# Antibody mutations against an Hpt domain-containing protein

The target is an Hpt domain-containing protein from Desulfobacterales: MKQTITVKSKIKKFIPQFLENTKNDIELLKKSLQAKNYDEIHRNAHSMKGYAKPFGFGYLGELAAQLQQAAKDQAFEDAESLIEELDEYYDNIEIVYS

The starting antibody Fv, with its heavy chain (HC) and light chain (LC) each numbered sequentially: VH: QVQLVQSGAEVKKPGSSVKVSCKASGYTFTKSFIHWVRQAPGQGLEWIGYINPKSGKTEYNQKFKDKATITADESTNTAYMELSSLRSEDTAVYYCARAVFGVLYWGQGTLVTVSS VL: DIQMTQSPSTLSASVGDRVTITCSASSSIWSVHWYQQKPGKAPKLLIYTTNNLESGVPARFSGSGSGTEFTLTISSLQPDDFATYYCHQGNLFRSTFGQGTKVEVK

Modelled complex:
Amino acid sequence: MKQTITVKSKIKKFIPQFLENTKNDIELLKKSLQAKNYDEIHRNAHSMKGYAKPFGFGYLGELAAQLQQAAKDQAFEDAESLIEELDEYYDNIEIVYS
Amino acid sequence: QVQLVQSGAEVKKPGSSVKVSCKASGYTFTKSFIHWVRQAPGQGLEWIGYINPKSGKTEYNQKFKDKATITADESTNTAYMELSSLRSEDTAVYYCARAVFGVLYWGQGTLVTVSS
Amino acid sequence: DIQMTQSPSTLSASVGDRVTITCSASSSIWSVHWYQQKPGKAPKLLIYTTNNLESGVPARFSGSGSGTEFTLTISSLQPDDFATYYCHQGNLFRSTFGQGTKVEVK
Repeated sequence: MKQTITVKSKIKKFIPQFLENTKNDIELLKKSLQAKNYDEIHRNAHSMKGYAKPFGFGYLGELAAQLQQAAKDQAFEDAESLIEELDEYYDNIEIVYS
Repeated sequence: QVQLVQSGAEVKKPGSSVKVSCKASGYTFTKSFIHWVRQAPGQGLEWIGYINPKSGKTEYNQKFKDKATITADESTNTAYMELSSLRSEDTAVYYCARAVFGVLYWGQGTLVTVSS
Repeated sequence: DIQMTQSPSTLSASVGDRVTITCSASSSIWSVHWYQQKPGKAPKLLIYTTNNLESGVPARFSGSGSGTEFTLTISSLQPDDFATYYCHQGNLFRSTFGQGTKVEVK
């Protein structure tokens, strides 16, 4: 089932780049997790937290914030679960414009 | 339409066990965590634990770690919770709920009554 | 383990009243969700991620807050709104709930 996210029409032109950046960041997170590179996970999660909220993607920002903390704690299983949820969320969003 | 349909009410004696089922339909079973929540008579909601049906990973509230066992069967789209060594304090309604991006959507509940 | 504390535990109100229920977290959290429960029924989602109204939920319901303090507001209480309300957080997929707030007829 897709999750519908309503985005303001005035930012519509930025959405394709936002989605591409998000996908690339998730793929980088997966690689960083395999390498147990917690510094990279932390930095990437911080970046994602920063750009998610202005686009109205509150849950993405919430997951990124939790992942930033999990990386700080070097909590592998928490980070793994959060990255899996990020990936699933990305694959199931549907955007409508207001 | 998405549904979580739980097994029927149970009356059990102290010291026995019970296994409650939660059959999912209308979505891809492995894409949502299944949570279990209990509500004793007149009381609030108390989280028991979850299972990720894709990986089989479980997490429990410490209070229920030695009481509850959560499993899932992908072939039947069904999650289970088994309660062991039942006592009268285990009398409650037990809910399953699926998590969709942090939010819980609930089954109808299963009353488990433990009495002599 | 993040503890959620609701207040008040019980609230007596009349139809038409503005009702406010608060939920306090033991440490800072990103968001809460709010559920309504009537006797003999499963909880029903009202508001997700602090301030988003679930489909089919009347506009008189709203949510706000951040950090450790969150509120559910019913702008003009209706007969259908006499129920128990729970806040919920799901940090690291581990759920905790407030103790509940029963809204009953004054």

All structures and binding outcomes here are computed predictions, not measurements.

## HC R to K at position 98, HC F to W at 101, LC F to Y at 93

HC R98 grazes target M1, HC F101 nestles among target Q3, Y59, E88, Y89 and N92, and LC F93 lies against target S81, L82 and E85. What do three conservative mutations do?

The variant is predicted to bind much more weakly. HC K98 has no stable contact, HC W101 trades target Q3 for E85, and LC Y93 hydrogen-bonds to target E85 but loses S81. The larger aromatics may fit poorly, though no single mutation can be blamed.

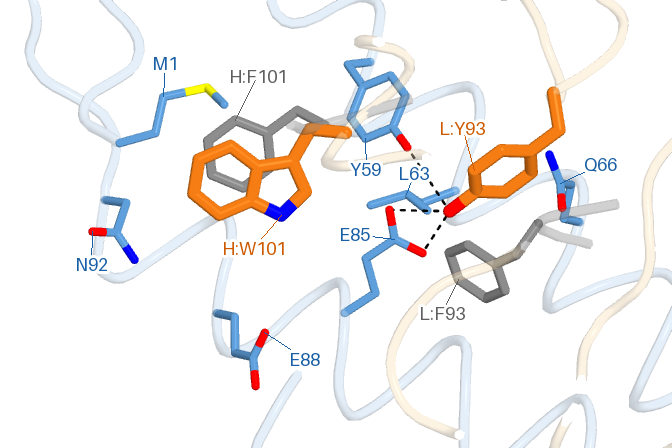
HC F to W at 101 and LC F to Y at 93 near target Y59, E85 and E88, with old side chains gray, new ones orange and target residues blue. Throughout, dashed lines are the polar contacts of just the one model drawn; only those that persist from model to model count as bonds in the text.

## HC F to L at position 101, HC G to E at 102, LC L to Y at 92

Beside HC F101, the HC G102 backbone hydrogen-bonds to target Y59. LC L92 touches target D78 and L82, and its backbone bonds to Q66. How does replacing all three fare?

Predicted binding is far weaker, and no reliable pose emerges to show why.

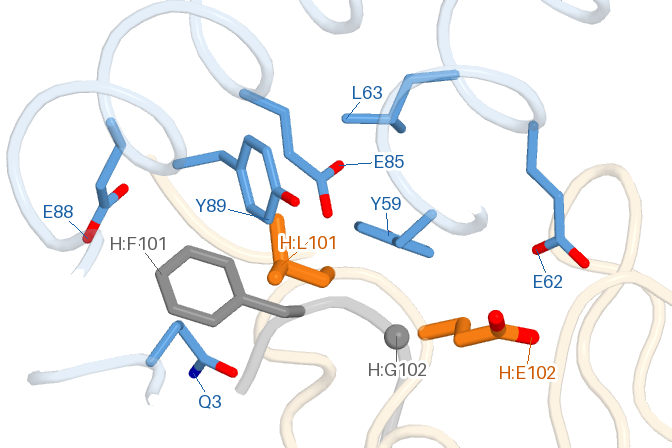
HC F to L at 101 and G to E at 102, with target Y59, E62 and Y89.

## HC K to H at position 31, N to Y at 52, F to M at 101

HC K31 forms a salt bridge with target E88, HC N52 brushes target E84, and HC F101 meets target Y59 and Y89. Does this combination bind more tightly or more weakly?

More weakly, the prediction says. HC H31 moves to target D91 and N92, HC Y52 reaches target E84, D87 and E88, and HC M101 keeps most of the ring's neighbors. The pose shifts, pulling LC W30 off target K49, G61 and A65. That and the lost salt bridge may outweigh the gains.

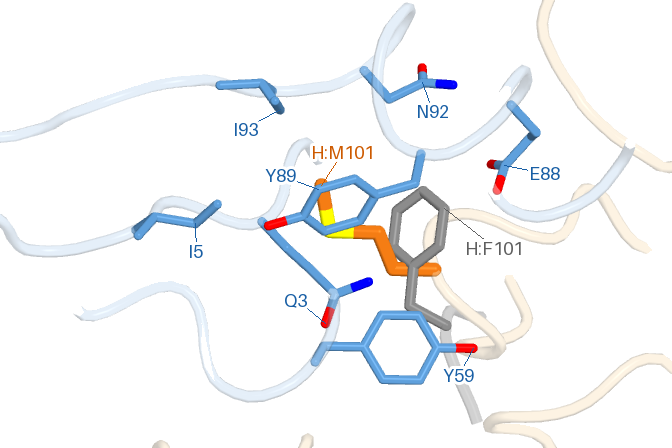
HC F to M at 101, with target Q3, Y59, Y89 and N92.

## HC G to D at position 102

HC G102, in CDR-H3, meets target Y59 through its backbone. What happens when it gains an acidic side chain?

The variant is predicted to bind much more weakly and has no dependable pose. Crowding or repulsion from nearby target E62 could be responsible.

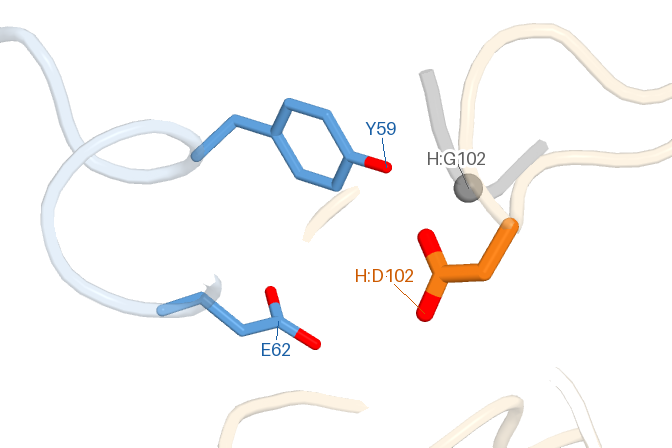
HC G to D at 102, laid onto the earlier pose, with target Y59 and E62.

## HC K to R at position 57, HC F to H at 101, LC N to S at 91

HC K57 hydrogen-bonds to target S81, HC F101 rests by target Y59 and Y89, and LC N91 touches target Q66. What follows from changing them together?

This variant is predicted to bind more tightly and becomes the working design. In a shifted pose, HC R57 forms a salt bridge with target D78, HC H101 hydrogen-bonds to target E85, and LC S91 touches target E62 and bonds to Q66. LC Y48 also bonds to the target T4 backbone. Arginine plausibly suits the acidic helix, but the credit cannot be divided.

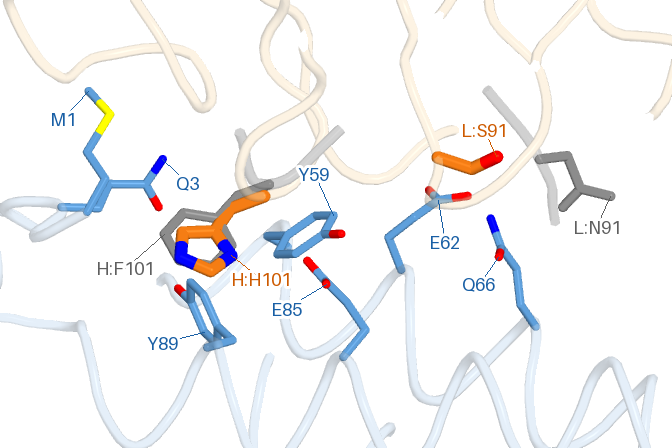
HC F to H at 101 and LC N to S at 91, with target Y59, Q66 and E85.

## LC W to I at position 30

LC W30, in CDR-L1, spreads across target K49, K53, G58, G61 and E62. How does a smaller hydrophobic residue compare?

Much weaker binding is predicted. LC I30 retains only target E62. The glycines probably leave a flat patch that a broad ring covers better than a branched chain.

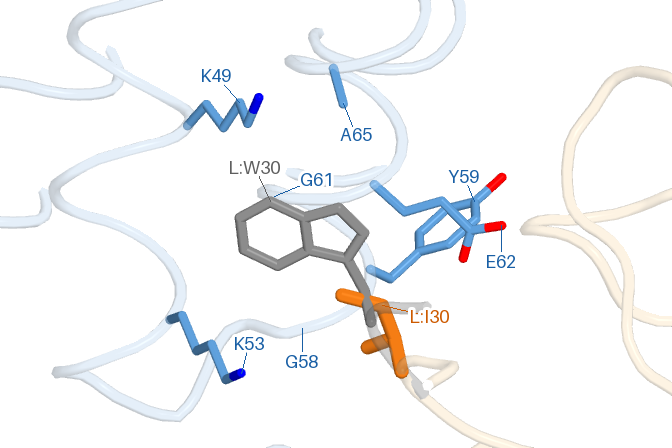
LC W to I at 30, with target K49, G58, G61 and E62.

## HC V to Y at position 103

HC V103 only skims target Q3. What does a larger side chain bring?

The variant is predicted to bind more weakly. HC Y103 also just skims target Q3, so the contacts offer no explanation.

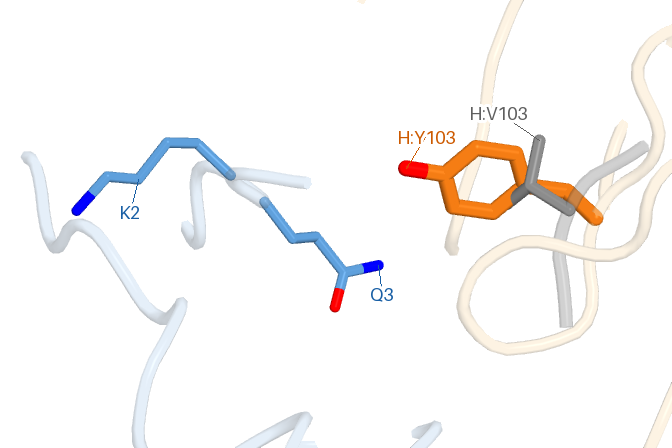
HC V to Y at 103, with target K2 and Q3.

## LC Y to W at position 48

Framework residue LC Y48 lies against target Q3 and T4 and hydrogen-bonds to the T4 backbone. Which way does tryptophan move binding?

Predicted binding weakens. LC W48 adds target I5 but loses the hydrogen bond, and LC W30 leaves target G58. Tyrosine's bond to the strand seems worth more than extra surface.

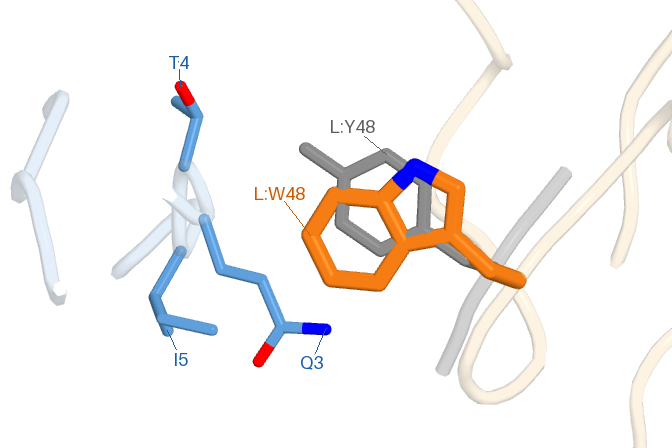
LC Y to W at 48, with target Q3, T4 and I5.

## HC H to R at position 101

HC H101 touches target Q3, Y59, E88 and Y89 and hydrogen-bonds to E85. How does a positive charge fare beside these glutamates?

The variant is predicted to bind far more weakly. HC R101 bonds to the backbones of target M1 and E88 and keeps Y59, but loses Q3 and Y89. The site apparently values a ring over charge.

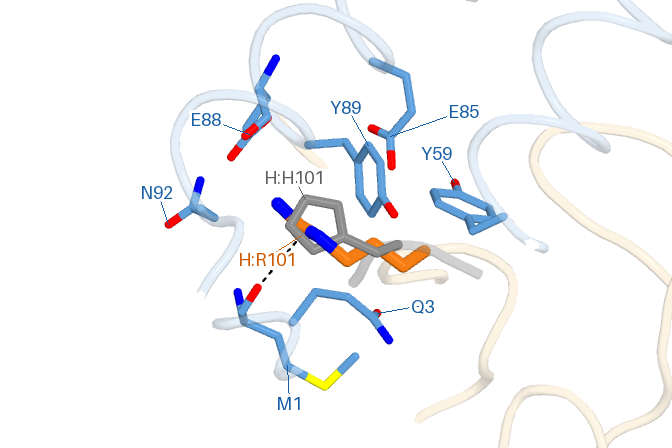
HC H to R at 101, with target M1, Y59 and E88.

## HC H to I at position 101

What if the same histidine, lying by target Y59 and Y89, gives way to a branched hydrophobic residue?

The model predicts much weaker binding. HC I101 still touches target Q3, Y59 and Y89, but the pose moves and LC W30 loses target K49, G61 and E62. Hydrophobicity without a flat shape seems insufficient.

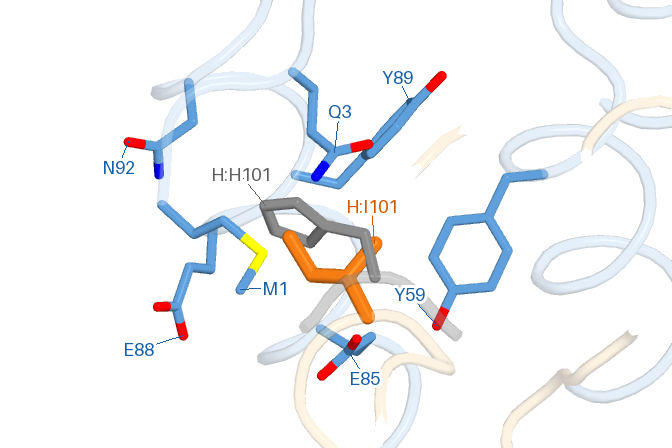
HC H to I at 101, with target Q3, Y59 and Y89.

## HC H to F at position 101

Phenylalanine cannot make histidine's side-chain hydrogen bond to target E85. What does restoring it do?

The variant is predicted to bind more tightly and is now the working design. HC F101 regains target N92, although HC G102 loses its bond to target Y59. A nonpolar ring probably suits the two target tyrosines better. This suggests the earlier gain came from HC R57, LC S91 or both.

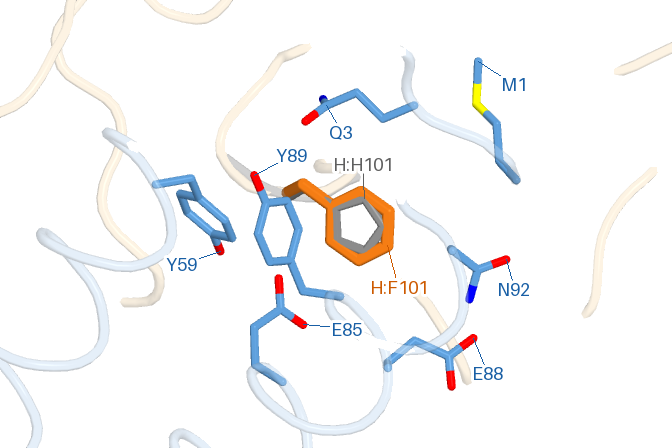
HC H to F at 101, with target Y59, Y89 and N92.

## LC W to K at position 30, Q to F at 89, S to H at 91

LC W30 covers the target helices from K49 to A65, LC Q89 hydrogen-bonds to target E62, and LC S91 touches that glutamate. How does this trio of mutations fare?

Predicted binding is much weaker. LC K30 loses target K49, K53 and A65, LC F89 touches target E62 without bonding, and LC H91 meets target Q66. Losing tryptophan likely contributes, as it did alone.

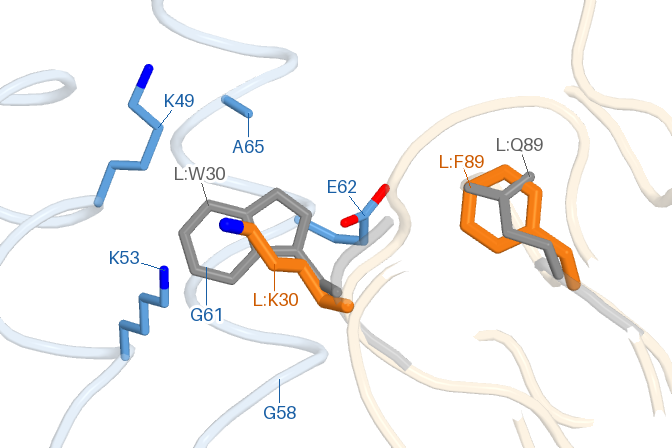
LC W to K at 30 and Q to F at 89, with target K49, G61 and E62.

## HC G to D at position 102, in the current working design

HC G102 now makes only glancing contact with target Y59. What does aspartate do in this setting?

It is predicted to bind more weakly. HC D102 presses against target Y59 and the pose shifts. HC N52 gains hydrogen bonds, but HC K31 loses its salt bridge to target E88 and LC W30 loses target K49. The added side chain may push the antibody out of position.

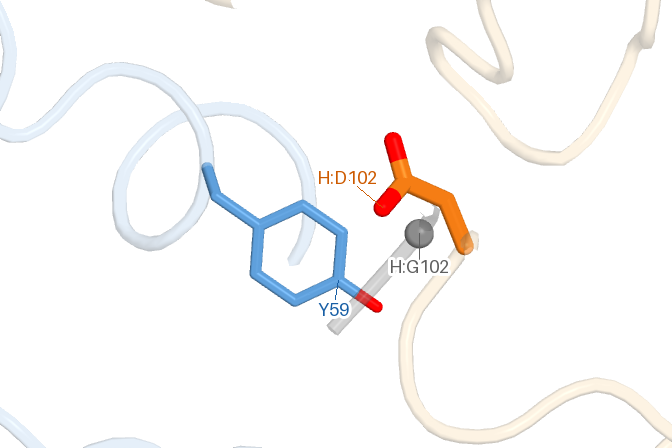
HC G to D at 102, with target Y59.

## HC A to L at position 99

HC A99, in CDR-H3, has no lasting contact with the target. Does enlarging it matter?

Tighter binding is predicted, making this the working design. HC L99 stays clear of the target too, while HC R57 gains contact with target E77. Leucine may steady the loop, but the contacts do not establish that.

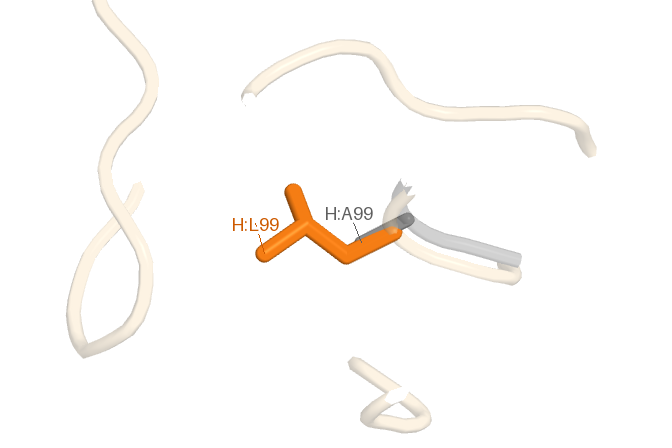
HC A to L at 99, with no target residue close enough to draw.

## HC G to S at position 102, LC S to E at 31, LC F to W at 93

The HC G102 backbone again bonds to target Y59, LC S31 grazes target G58, and LC F93 rests on target D78, S81 and L82. What comes of enlarging all three?

The variant is predicted to bind much more weakly. HC S102 touches target Y59 without the backbone bond, LC E31 adds little contact, and LC W93 loses target S81. Crowding is plausible, but its source is not isolated.

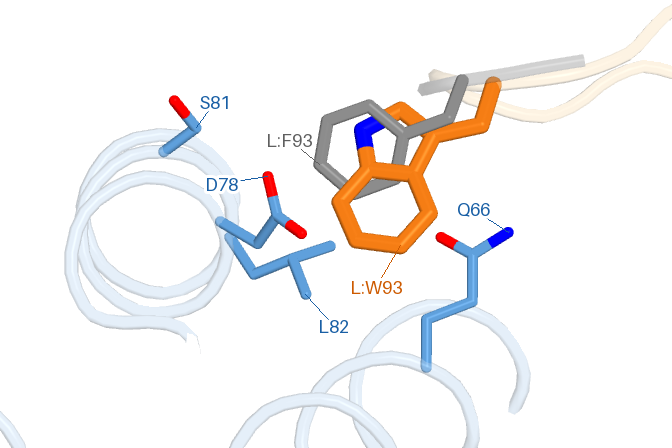
LC F to W at 93, with target D78, S81 and L82.

## HC G to Y at position 102, HC V to I at 103, LC L to D at 92

HC G102 bonds to target Y59, HC V103 brushes target Q3, and LC L92 lies against target S81, L82 and E85. How do these mutations affect binding?

Predicted binding falls sharply, with no trustworthy pose. Bulk at HC 102 or an acid near target E85 could each contribute.

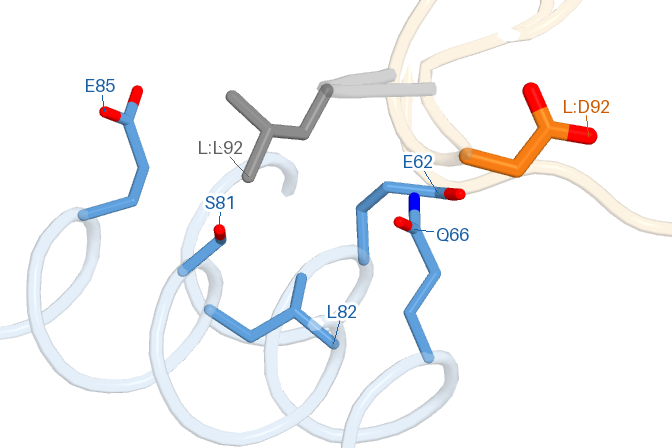
LC L to D at 92, laid onto the earlier pose, with target S81, L82 and E85.

## What the predictions favor

The best design carries HC K to R at position 57, HC A to L at 99 and LC N to S at 91. With a confidently modelled interface, it is predicted to bind much more tightly than the start: VH: QVQLVQSGAEVKKPGSSVKVSCKASGYTFTKSFIHWVRQAPGQGLEWIGYINPKSGRTEYNQKFKDKATITADESTNTAYMELSSLRSEDTAVYYCARLVFGVLYWGQGTLVTVSS VL: DIQMTQSPSTLSASVGDRVTITCSASSSIWSVHWYQQKPGKAPKLLIYTTNNLESGVPARFSGSGSGTEFTLTISSLQPDDFATYYCHQGSLFRSTFGQGTKVEVK

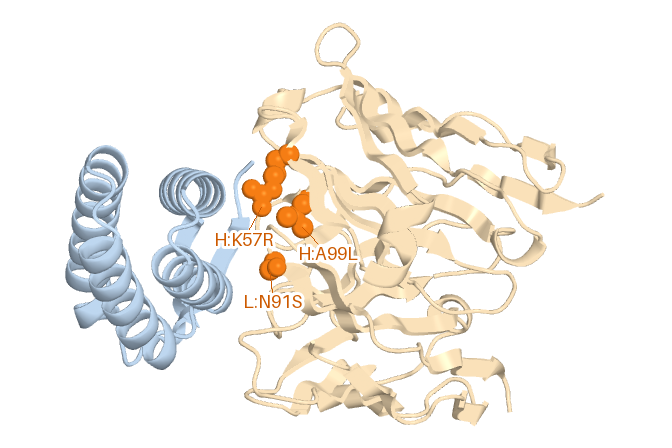
The final complex, with the target pale blue, the antibody pale orange and side chains differing from the start as orange spheres.

The predictions favor three aromatic anchors: phenylalanine at HC 101 against target Y59 and Y89, tryptophan at LC 30 over target G58 and G61, and tyrosine at LC 48 bonding to the target T4 backbone. They also favor glycine at HC 102 and leucine at HC 99, the latter apparently acting indirectly.

Around these, the modelled interface pairs HC K31, K54 and R57 with target E88, E84 and E77/D78, respectively. LC L92 and F93 cover target L82, and the small LC S91 bonds to target Q66, though these residues were never tested singly.

The predictions argue against replacing the anchors, adding a side chain at HC 102 or putting tyrosine at HC 103. New contacts seem to count for little when they come with a shift that pulls LC W30 off its patch.